# Shaping an antibody against YnaB

A phenylalanine sits in a loop of YnaB, an uncharacterized *Bacillus subtilis* protein, amid tyrosines and acidic side chains. This is the surface our antibody Fv faces.

The target sequence: MEDATFHFKDPASPQEISDIEQKLGVTFPNDYKEFLLQHNGMEMFDGIEILSLEGIIEYNEVQDFPEGYVLIGYHFDGRYVIDTNKSKNGLGYMLYLDSIDDIEDAINLDSNFEIWFDMLVSLNGTKYWEVNPNLQEYYKLVSE

The starting binder: VH: QVQLQESGPGLVKPSETLSLTCTVSGFTGYVYRDHWVRQAPGKGLEWLGVIGKLGSTTYNTPFTSRLTISVDTSKNQFSLKLSSVTAADTAVYYCARYEPPFDFHWGQGTLVTVSS VL: EIVLTQSPDFQSVTPKEKVTITCRASQSVRNSLHWYQQKPDQSPKLLIKHASVLESGIPSRFSGSGSGTDFTLTINSLEAEDAATYYCQQTRNGPLTFGQGTKLEIK

Folding the sequences together gives this model.
């Protein structure tokens, strides 16, 4: 049953989102904000977490990222990061940061939040960039 | 410091339900998953299943018909129920909390014996 | 599911010698492989995380190496207190899995 695989939190308010953007000194991409307006965080499968706004504050305090990078989720010990400096251009801002790697070693997923989320859901939480690079390239093309 | 403590009956009769609760103390962050692991006498570690704080579960395949893991975040507790037990279910049962990037905090374990 | 296979299952070892235990993963876990020591009637104790990072408070005679599919736990100059069962664990993908264990006994 798909309900056992996904668990959602209540929507964030526009004010809550704006407050976090101000604290972090960033502007979140519109598709990610639309997700938060529906779900302020999510558990998926047995090791994927999209952080609530409260979690974003807590876990970004310890990341030592350059300006504009925001941790938004975990995949076991892997990390999902938005590069808000790239999101100003609309696409190509999702990063995957393995385990304890530094940000300069991040894998560019070349997709926005919506495409990344759809890929994970469609592939049952598979790290698709590690298994089939053609799927990553396909989604990069369709997100243009 | 995060501490986990298992509690429940140490003796369960065959065919009945084994029921354990893990109480977590010491503050943790927002991202964690809670696990049950058991170890039969003289045997290796056997992963039973996992639950998230919002209730998402995954069970080890041999246990899917007998195992239920539940969570009560208001009490900082999560629980295990294993139905229709036999002597093969005699083991030390551990609860554990996983936190990324890697902390895997174990309880001290509790022996549950299945015997008439 | 990622299967972890340890070698050997059992080893009788002499104090002060070097001991090597291996863990092989059925698919890459990159560096998301961790080592535990378990003594009788105790819970597992973390020794090494992320293949090679020594946990705080663990003696420096313990070290880990490897990445991907092949990993090694090394105990340099074994001490009597190191008699225990050792397990590897992967956290790359769910379900989280353990190796079958390696029991070390002192000759």
């Amino acid at each position: 049953m798909e309900d056992a695989t996904f668990h959602f939190k209540d929507p964030a308010s526009p004010q809550e989102i704006s407050d976090i953007e101000q604290k972090l000194g960033v502007t979140f991409p519109n598709d990610y904000k639309e997700f938060l307006l529906q779900h302020n965080g999510m558990e998926m499968f047995d090791g994927i977490e999209i952080l609530s706004l409260e979690g974003i504050i807590e876990y970004n305090e310890v990341q030592d990222f350059p300006e504009g990078y925001v941790l938004i989720g975990y995949h076991f010990d892997g990390r999902y990061v938005i590069d808000t400096n790239k999101s100003k251009n609309g696409l190509g801002y999702m990063l995957y940061l393995d385990s304890i790697d530094d940000i300069e070693d991040a894998i560019n997923l070349d997709s926005n939040f919506e495409i990344w989320f759809d890929m994970l859901v469609s592939l049952n939480g598979t790290k698709y960039w590690e298994v089939n690079p053609n799927l990553q390239e396909y989604y990069k093309l369709v997100s243009e | 410091q995060v501490q986990l403590q298992e509690s429940g009956p140490g003796l369960v009769k065959p065919s009945e339900t084994l029921s354990l609760t893990c109480t977590v103390s010491g503050f943790t962050g927002y991202v964690y998953r809670d696990h049950w692991v058991r170890q039969a006498p003289g045997k290796g570690l056997e992963w039973l299943g996992v639950i998230g704080k919002l209730g998402s579960t995954t069970y080890n395949t041999p246990f899917t018909s007998r195992l239920t893991i539940s969570v009560d975040t208001s009490k900082n507790q999560f629980s295990l129920k294993l139905s229709s037990v036999t002597a093969a279910d005699t083991a030390v049962y551990y609860c554990a909390r996983y936190e990324p990037p890697f902390d895997f905090h174990w309880g001290q374990g509790t022996l549950v014996t299945v015997s008439s | 599911e990622i299967v972890l296979t340890q070698s050997p299952d059992f080893q009788s070892v002499t104090p002060k010698e070097k001991v090597t235990i291996t863990c092989r993963a059925s698919q890459s876990v990159r560096n998301s492989l961790h080592w535990y020591q378990q003594k009788p009637d105790q819970s597992p104790k973390l020794l090494i995380k992320h293949a090679s990072v020594l946990e705080s408070g663990i003696p420096s005679r313990f070290s880990g190496s490897g990445s991907g599919t092949d990993f090694t736990l090394t105990i340099n100059s074994l001490e009597a207190e190191d008699a225990a069962t050792y397990y590897c664990q992967q956290t790359r993908n769910g379900p989280l899995t353990f190796g079958q264990g390696t029991k070390l006994e002192i000759k």

Every structure and outcome here is a computed prediction, with nothing measured at the bench. The prefixes H: and L: mark the binder's heavy and light chains, each numbered sequentially, and unprefixed residues belong to the target. Each variant is built on and compared with the best design so far, the incumbent.

## 1. Three arginines

Is it an upgrade to put tyrosine in place of H:Arg33, serine in place of L:Arg30 and lysine in place of L:Arg92? Yes, a slight predicted upgrade, and this becomes the incumbent.

H:Arg33 hydrogen-bonds to the backbone of Phe45, Asp46 and Ile48; tyrosine keeps the Ile48 bond and rests against Gly47. L:Ser30 trades salt bridges with Asp98 and Asp101 for a hydrogen bond to Asp98, while L:Lys92 preserves the bridges to Asp98 and Glu130. No single change can claim the gain.

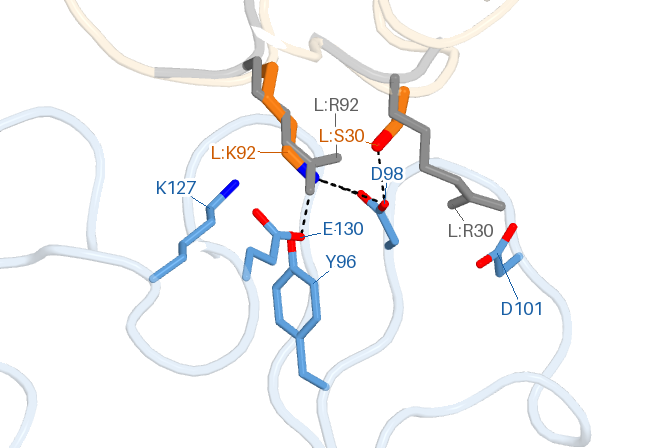
Lysine in place of L:Arg92 and serine in place of L:Arg30, with old side chains gray, new ones orange, and target residues including Asp98 and Glu130 blue. The close-ups each come from a single predicted structure, whose polar contacts are dashed; a bond that most other predictions lack is treated as absent in the text.

## 2. Heavy position 100

How does leucine in place of H:Pro100 alter the interaction? The modelled interaction is enhanced, and leucine is carried forward.

Proline touches only Tyr74. Leucine also reaches Phe76, and its backbone hydrogen-bonds to Tyr59. Freeing the backbone from proline's ring may matter as much as the added hydrophobic contact.

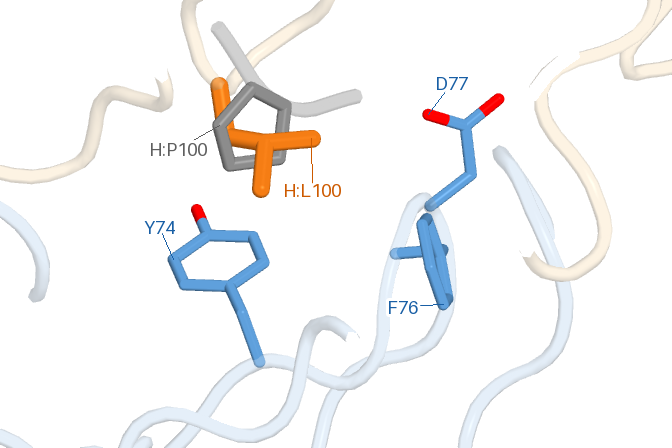
Leucine in place of H:Pro100, beside Tyr74 and Phe76.

## 3. Across the heavy loops

Glutamate in place of H:Tyr30, methionine in place of H:Gly52 and proline in place of H:Leu100: good idea or bad? Neither, really. Predicted binding holds steady, and the incumbent stays.

Glutamate turns tyrosine's hydrogen bond with Lys9 into a salt bridge, but approaches the like-charged Glu49 and Glu58. Methionine lies against Glu43, Gly47 and Glu49, while proline gives up Phe76 and Tyr59. Gains and losses may cancel.

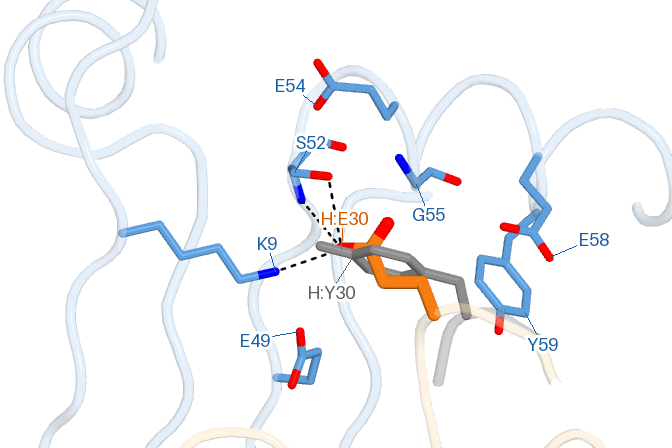
Glutamate in place of H:Tyr30, near Lys9, Glu49 and Glu58.

## 4. Smaller side chains

Do alanine in place of H:Ser56, proline in place of H:Leu100 and valine in place of L:Leu96 strengthen binding? No, predicted binding gets weaker, so none is kept.

Alanine lacks the hydroxyl that bonds to Glu43, proline again loses Phe76 and Tyr59, and valine still touches Phe76. Proline is a plausible culprit given variant 2, though it is not isolated here.

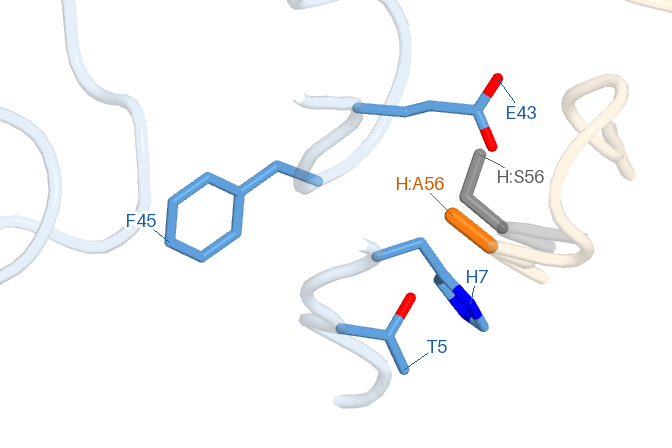
Alanine in place of H:Ser56, beside His7 and Glu43.

## 5. Heavy position 52

If we introduce methionine in place of H:Gly52 alone, should the binder improve? No, expect no meaningful change; the incumbent stands.

Glycine only grazes Glu43, whereas methionine covers Glu43, Gly47 and Glu49. Elsewhere, contacts with Leu51 and His7 slip away. Filling a space does not automatically pay.

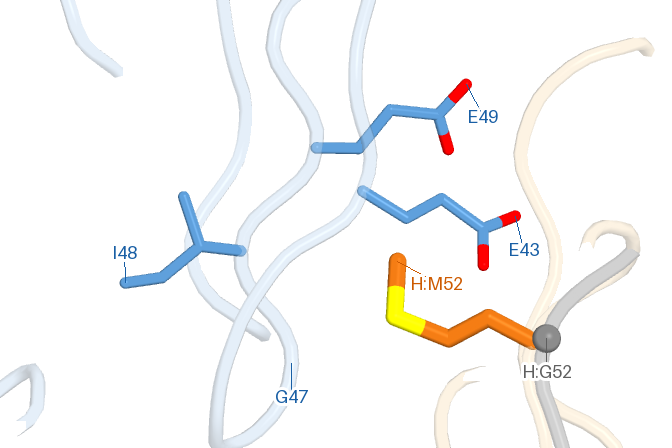
Methionine in place of H:Gly52, with Glu43, Gly47 and Glu49.

## 6. CDR-H1 and CDR-H2

Do arginine in place of H:Tyr33, phenylalanine in place of H:Leu54 and valine in place of H:Ser56 make an upgrade? No, the prediction is more of a sidegrade, and we keep the incumbent.

Arginine recovers its bonds to the backbone of Phe45 and Ile48. Phenylalanine loses leucine's contacts with Phe8 and Met42. Valine exchanges serine's hydrogen bonds to Glu43 for broader contact along the target's strands.

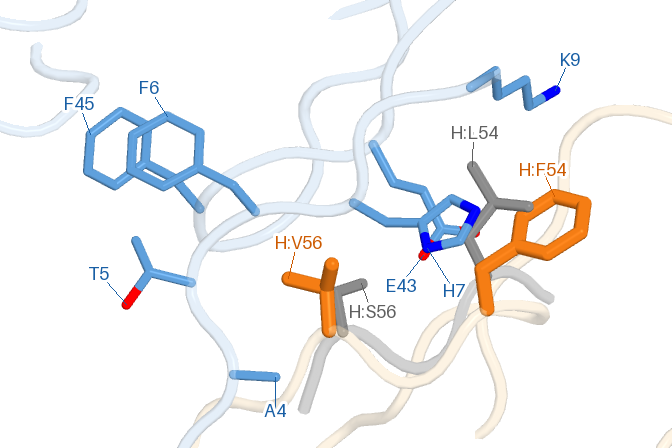
Valine in place of H:Ser56 and phenylalanine in place of H:Leu54, near His7, Lys9 and Glu43.

## 7. Light position 96

What does valine in place of L:Leu96 do to the interaction? It leaves the computed interaction essentially unaltered, so leucine stays.

Both side chains meet Phe76, which suggests that a somewhat shorter hydrophobic group serves equally well.

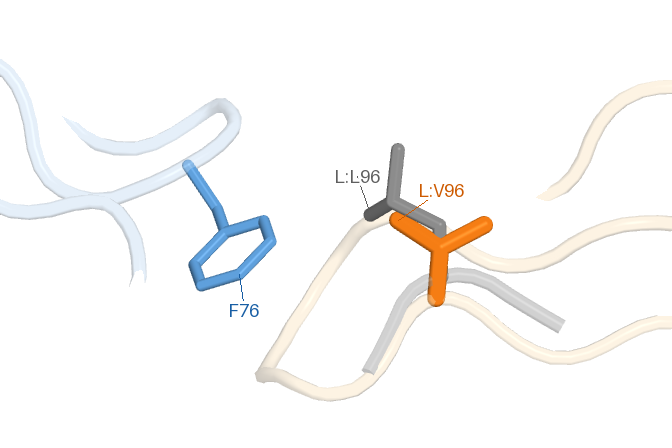
Valine in place of L:Leu96, next to Phe76.

## 8. An amide in CDR-H3

Asparagine in place of H:Leu100: good idea or bad? Neither. Modelled binding holds steady, and the incumbent remains.

Asparagine keeps the Tyr74 contact, drops the Tyr59 bond, and hydrogen-bonds to the backbone of Phe76 instead of leaning on that residue. This position apparently need not be hydrophobic.

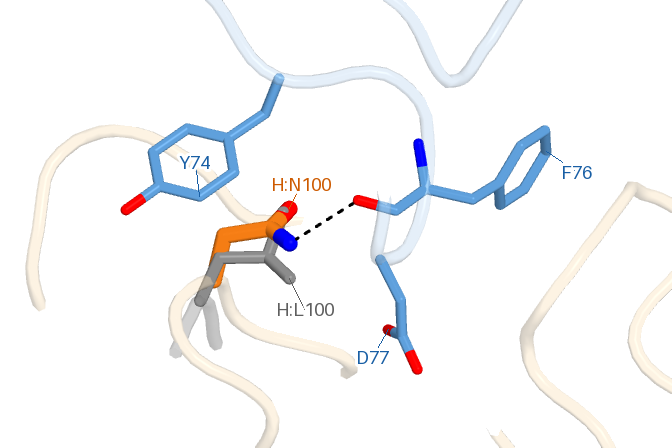
Asparagine in place of H:Leu100, beside Tyr74 and Phe76.

## 9. Four positions across both chains

Do glutamate in place of H:Tyr30, methionine in place of H:Gly52, alanine in place of H:Ser56 and leucine in place of L:Gly94 strengthen binding? Yes, predicted binding is stronger, and all four enter the incumbent.

Glutamate forms a salt bridge with Lys9, methionine spans Glu43, Gly47 and Glu49, and alanine nestles against Glu43 and Met44. L:Leu94 presses on Asp46 and Phe76, which glycine scarcely reaches, while H:Tyr33 and H:His35 also close on Phe76. Enclosing that ring may explain the gain, but the changes share the credit.

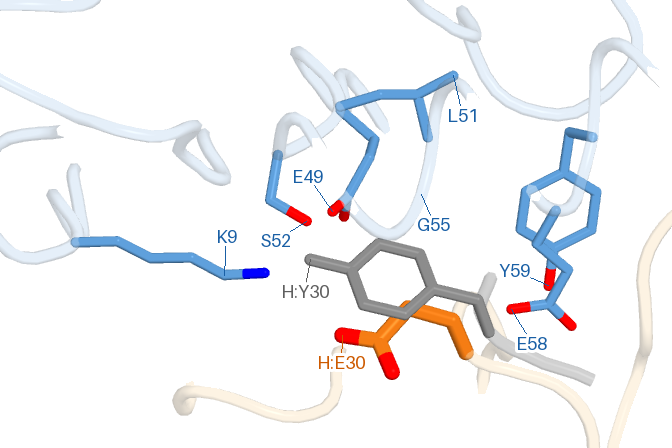
Glutamate in place of H:Tyr30, with Lys9, Glu58 and Tyr59.

## 10. The light loops

With lysine in place of L:Asn31, tyrosine in place of L:Lys92 and valine in place of L:Leu96, should we expect improvement? No, expect much the same binding, and nothing is carried forward.

L:Lys31 reaches Ile100, which asparagine merely brushes, and valine retains Phe76. Tyrosine forfeits the salt bridges to Asp98 and Glu130, but hydrogen-bonds to Glu130 and removes a positive charge near Lys127, perhaps an even trade.

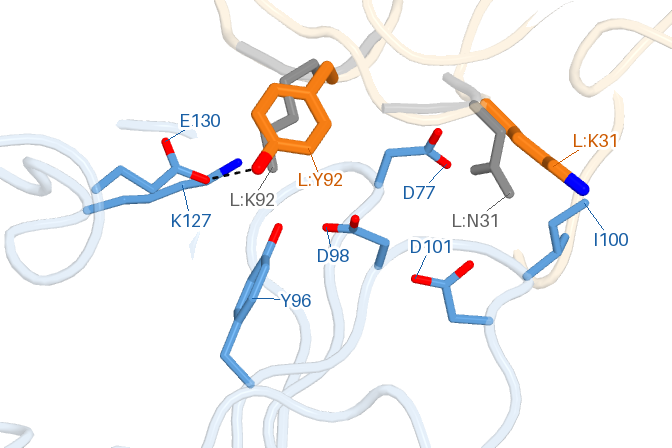
Tyrosine in place of L:Lys92 and lysine in place of L:Asn31, near Ile100, Lys127 and Glu130.

## 11. Light position 94

Is asparagine in place of L:Leu94 an upgrade? No, it is a predicted downgrade, and leucine stays.

Asparagine is similar in size but polar; it loses Phe76 and hardly meets Asp46. Because this change comes alone, it is good evidence that nonpolar contact matters here.

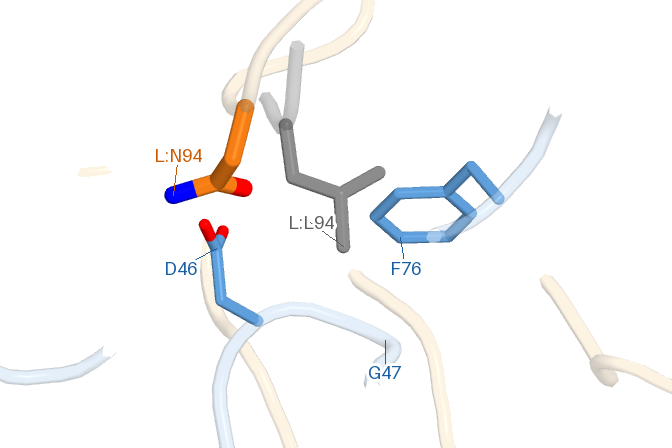
Asparagine in place of L:Leu94, with Asp46, Gly47 and Phe76.

## 12. CDR-H1 and CDR-H3

How do leucine in place of H:Glu30, phenylalanine in place of H:Val31 and tyrosine in place of H:Leu100 alter the interaction? The modelled interaction is diminished, so the incumbent holds.

Leucine cannot form the salt bridge to Lys9. Phenylalanine adds contact with Tyr74, and tyrosine reaches Arg79 and the Ser99 backbone. The lost charge pair or the added bulk may be responsible, but the contacts do not settle it.

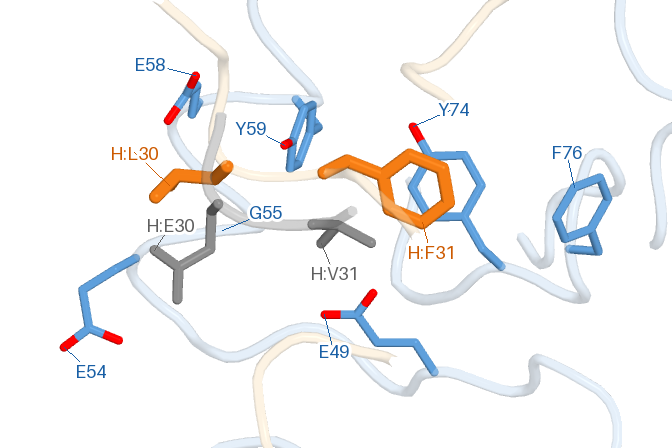
Leucine in place of H:Glu30 and phenylalanine in place of H:Val31, near Glu58, Tyr59 and Tyr74.

## 13. Moving a positive charge

Arginine in place of H:Tyr33, proline in place of H:Leu100 and tyrosine in place of L:Lys92: good idea or bad? Neither, really. Computed binding is about level, and the incumbent stays.

Arginine leaves Gly47 to pair with Glu49 and bond to the Phe76 backbone. L:Tyr92 again swaps salt bridges for a hydrogen bond. In this incumbent H:Leu100 touches only Tyr74, as proline does, so there may be less to lose there.

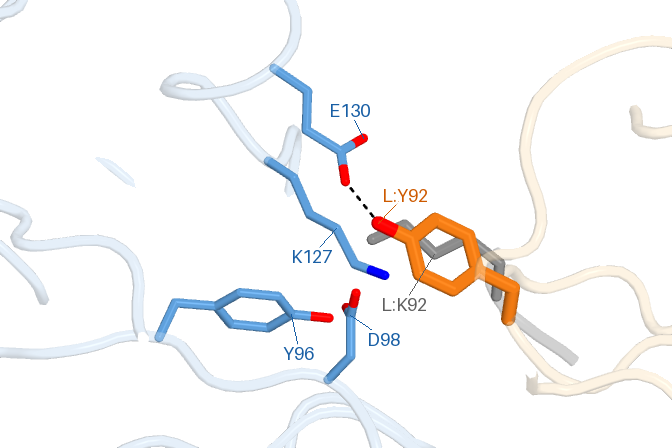
Tyrosine in place of L:Lys92, with Asp98, Lys127 and Glu130.

## 14. Two rings and a lysine

Do phenylalanine in place of H:Tyr33, lysine in place of L:Asn31 and tyrosine in place of L:Lys92 strengthen binding? No, predicted binding gets far weaker, and the variant is set aside.

Phenylalanine touches Phe76 and Asp77 but has no hydroxyl for the Gly47 backbone. The binder shifts on the target, and L:Lys31 finds no stable partner, though L:Tyr92 holds Glu130. Both light-chain changes are tolerated in variant 10, so suspicion falls on the missing hydroxyl, although it is not tested alone.

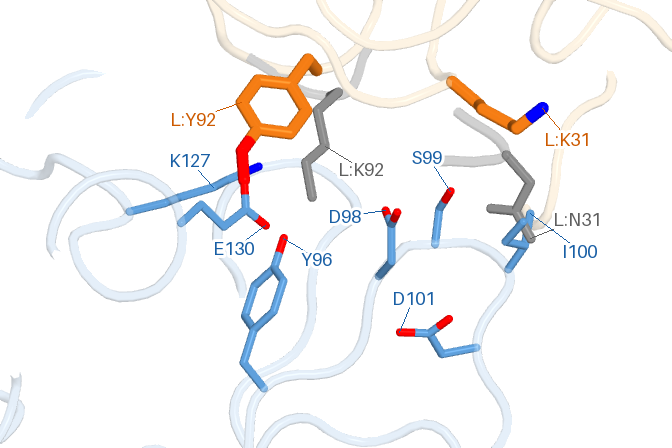
Tyrosine in place of L:Lys92 and lysine in place of L:Asn31, near Asp98, Ile100 and Glu130.

## 15. CDR-H1 and CDR-L3

If we put leucine in place of H:Glu30, valine in place of H:Tyr33 and tyrosine in place of L:Leu94, should the binder improve? No, expect a steep decline; the incumbent stands.

The Lys9 salt bridge disappears, and valine keeps Phe76 but loses the Gly47 bond. L:Tyr94 still meets Asp46 and Phe76 and adds Gly47. Blame cannot be divided, but a large drop again accompanies a side chain at H:33 that cannot hydrogen-bond.

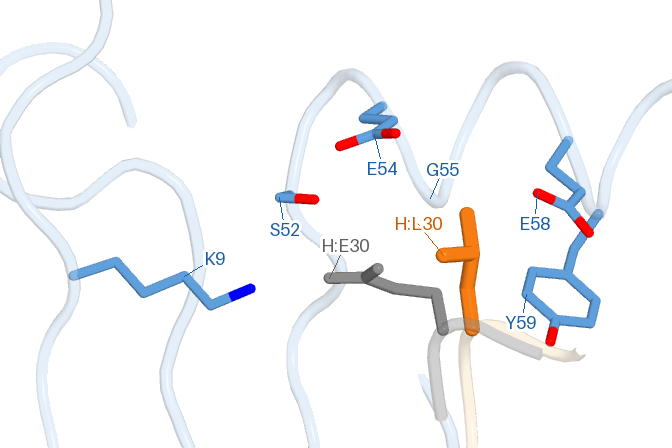
Leucine in place of H:Glu30, with Lys9, Glu58 and Tyr59.

## What YnaB wants from a binder

The best design overall is variant 9, which includes the changes from variants 1 and 2. It is predicted to be far better than the start, and its interface is modelled with confidence.

Its sequence: VH: QVQLQESGPGLVKPSETLSLTCTVSGFTGEVYYDHWVRQAPGKGLEWLGVIMKLGATTYNTPFTSRLTISVDTSKNQFSLKLSSVTAADTAVYYCARYELPFDFHWGQGTLVTVSS VL: EIVLTQSPDFQSVTPKEKVTITCRASQSVSNSLHWYQQKPDQSPKLLIKHASVLESGIPSRFSGSGSGTDFTLTINSLEAEDAATYYCQQTKNLPLTFGQGTKLEIK

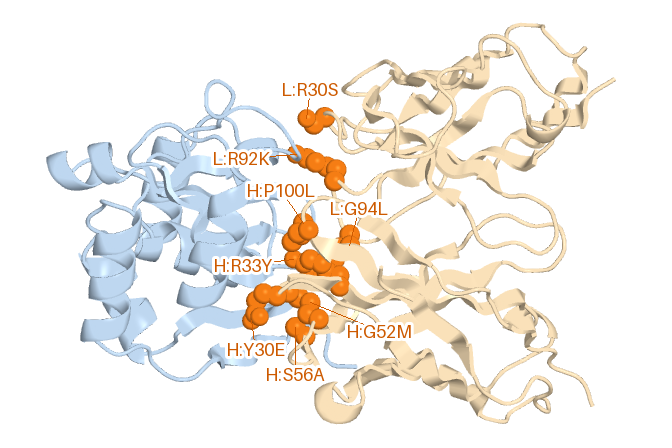
The whole final complex, with the target pale blue, the binder pale orange, and side chains that differ from the start as orange spheres.

The predictions favor surrounding Phe76, here with H:Tyr33, H:His35, H:Tyr98, L:Thr91, L:Leu94 and L:Leu96. Nonpolar leucine suits L:94, and either leucine or valine suits L:96. At H:33 they favor a side chain that can hydrogen-bond to the target's backbone, as tyrosine and arginine do.

Around this center, the hydroxyls of H:Tyr98, L:Ser32 and L:Thr91 bond to Asp77. L:Lys92 pairs with Asp98 and Glu130, though tyrosine can be tolerated there. H:Glu30 offers Lys9 a polar partner, CDR-H1 holds Tyr59, and the CDR-H2 backbone bonds to Thr5, His7 and Glu43. Against Tyr74, H:100 accepts leucine or asparagine, while proline is less dependable.

The predictions argue against asparagine at L:94 and, less certainly because the changes come in groups, against phenylalanine or valine at H:33, leucine at H:30, and large rings at H:31 and H:100.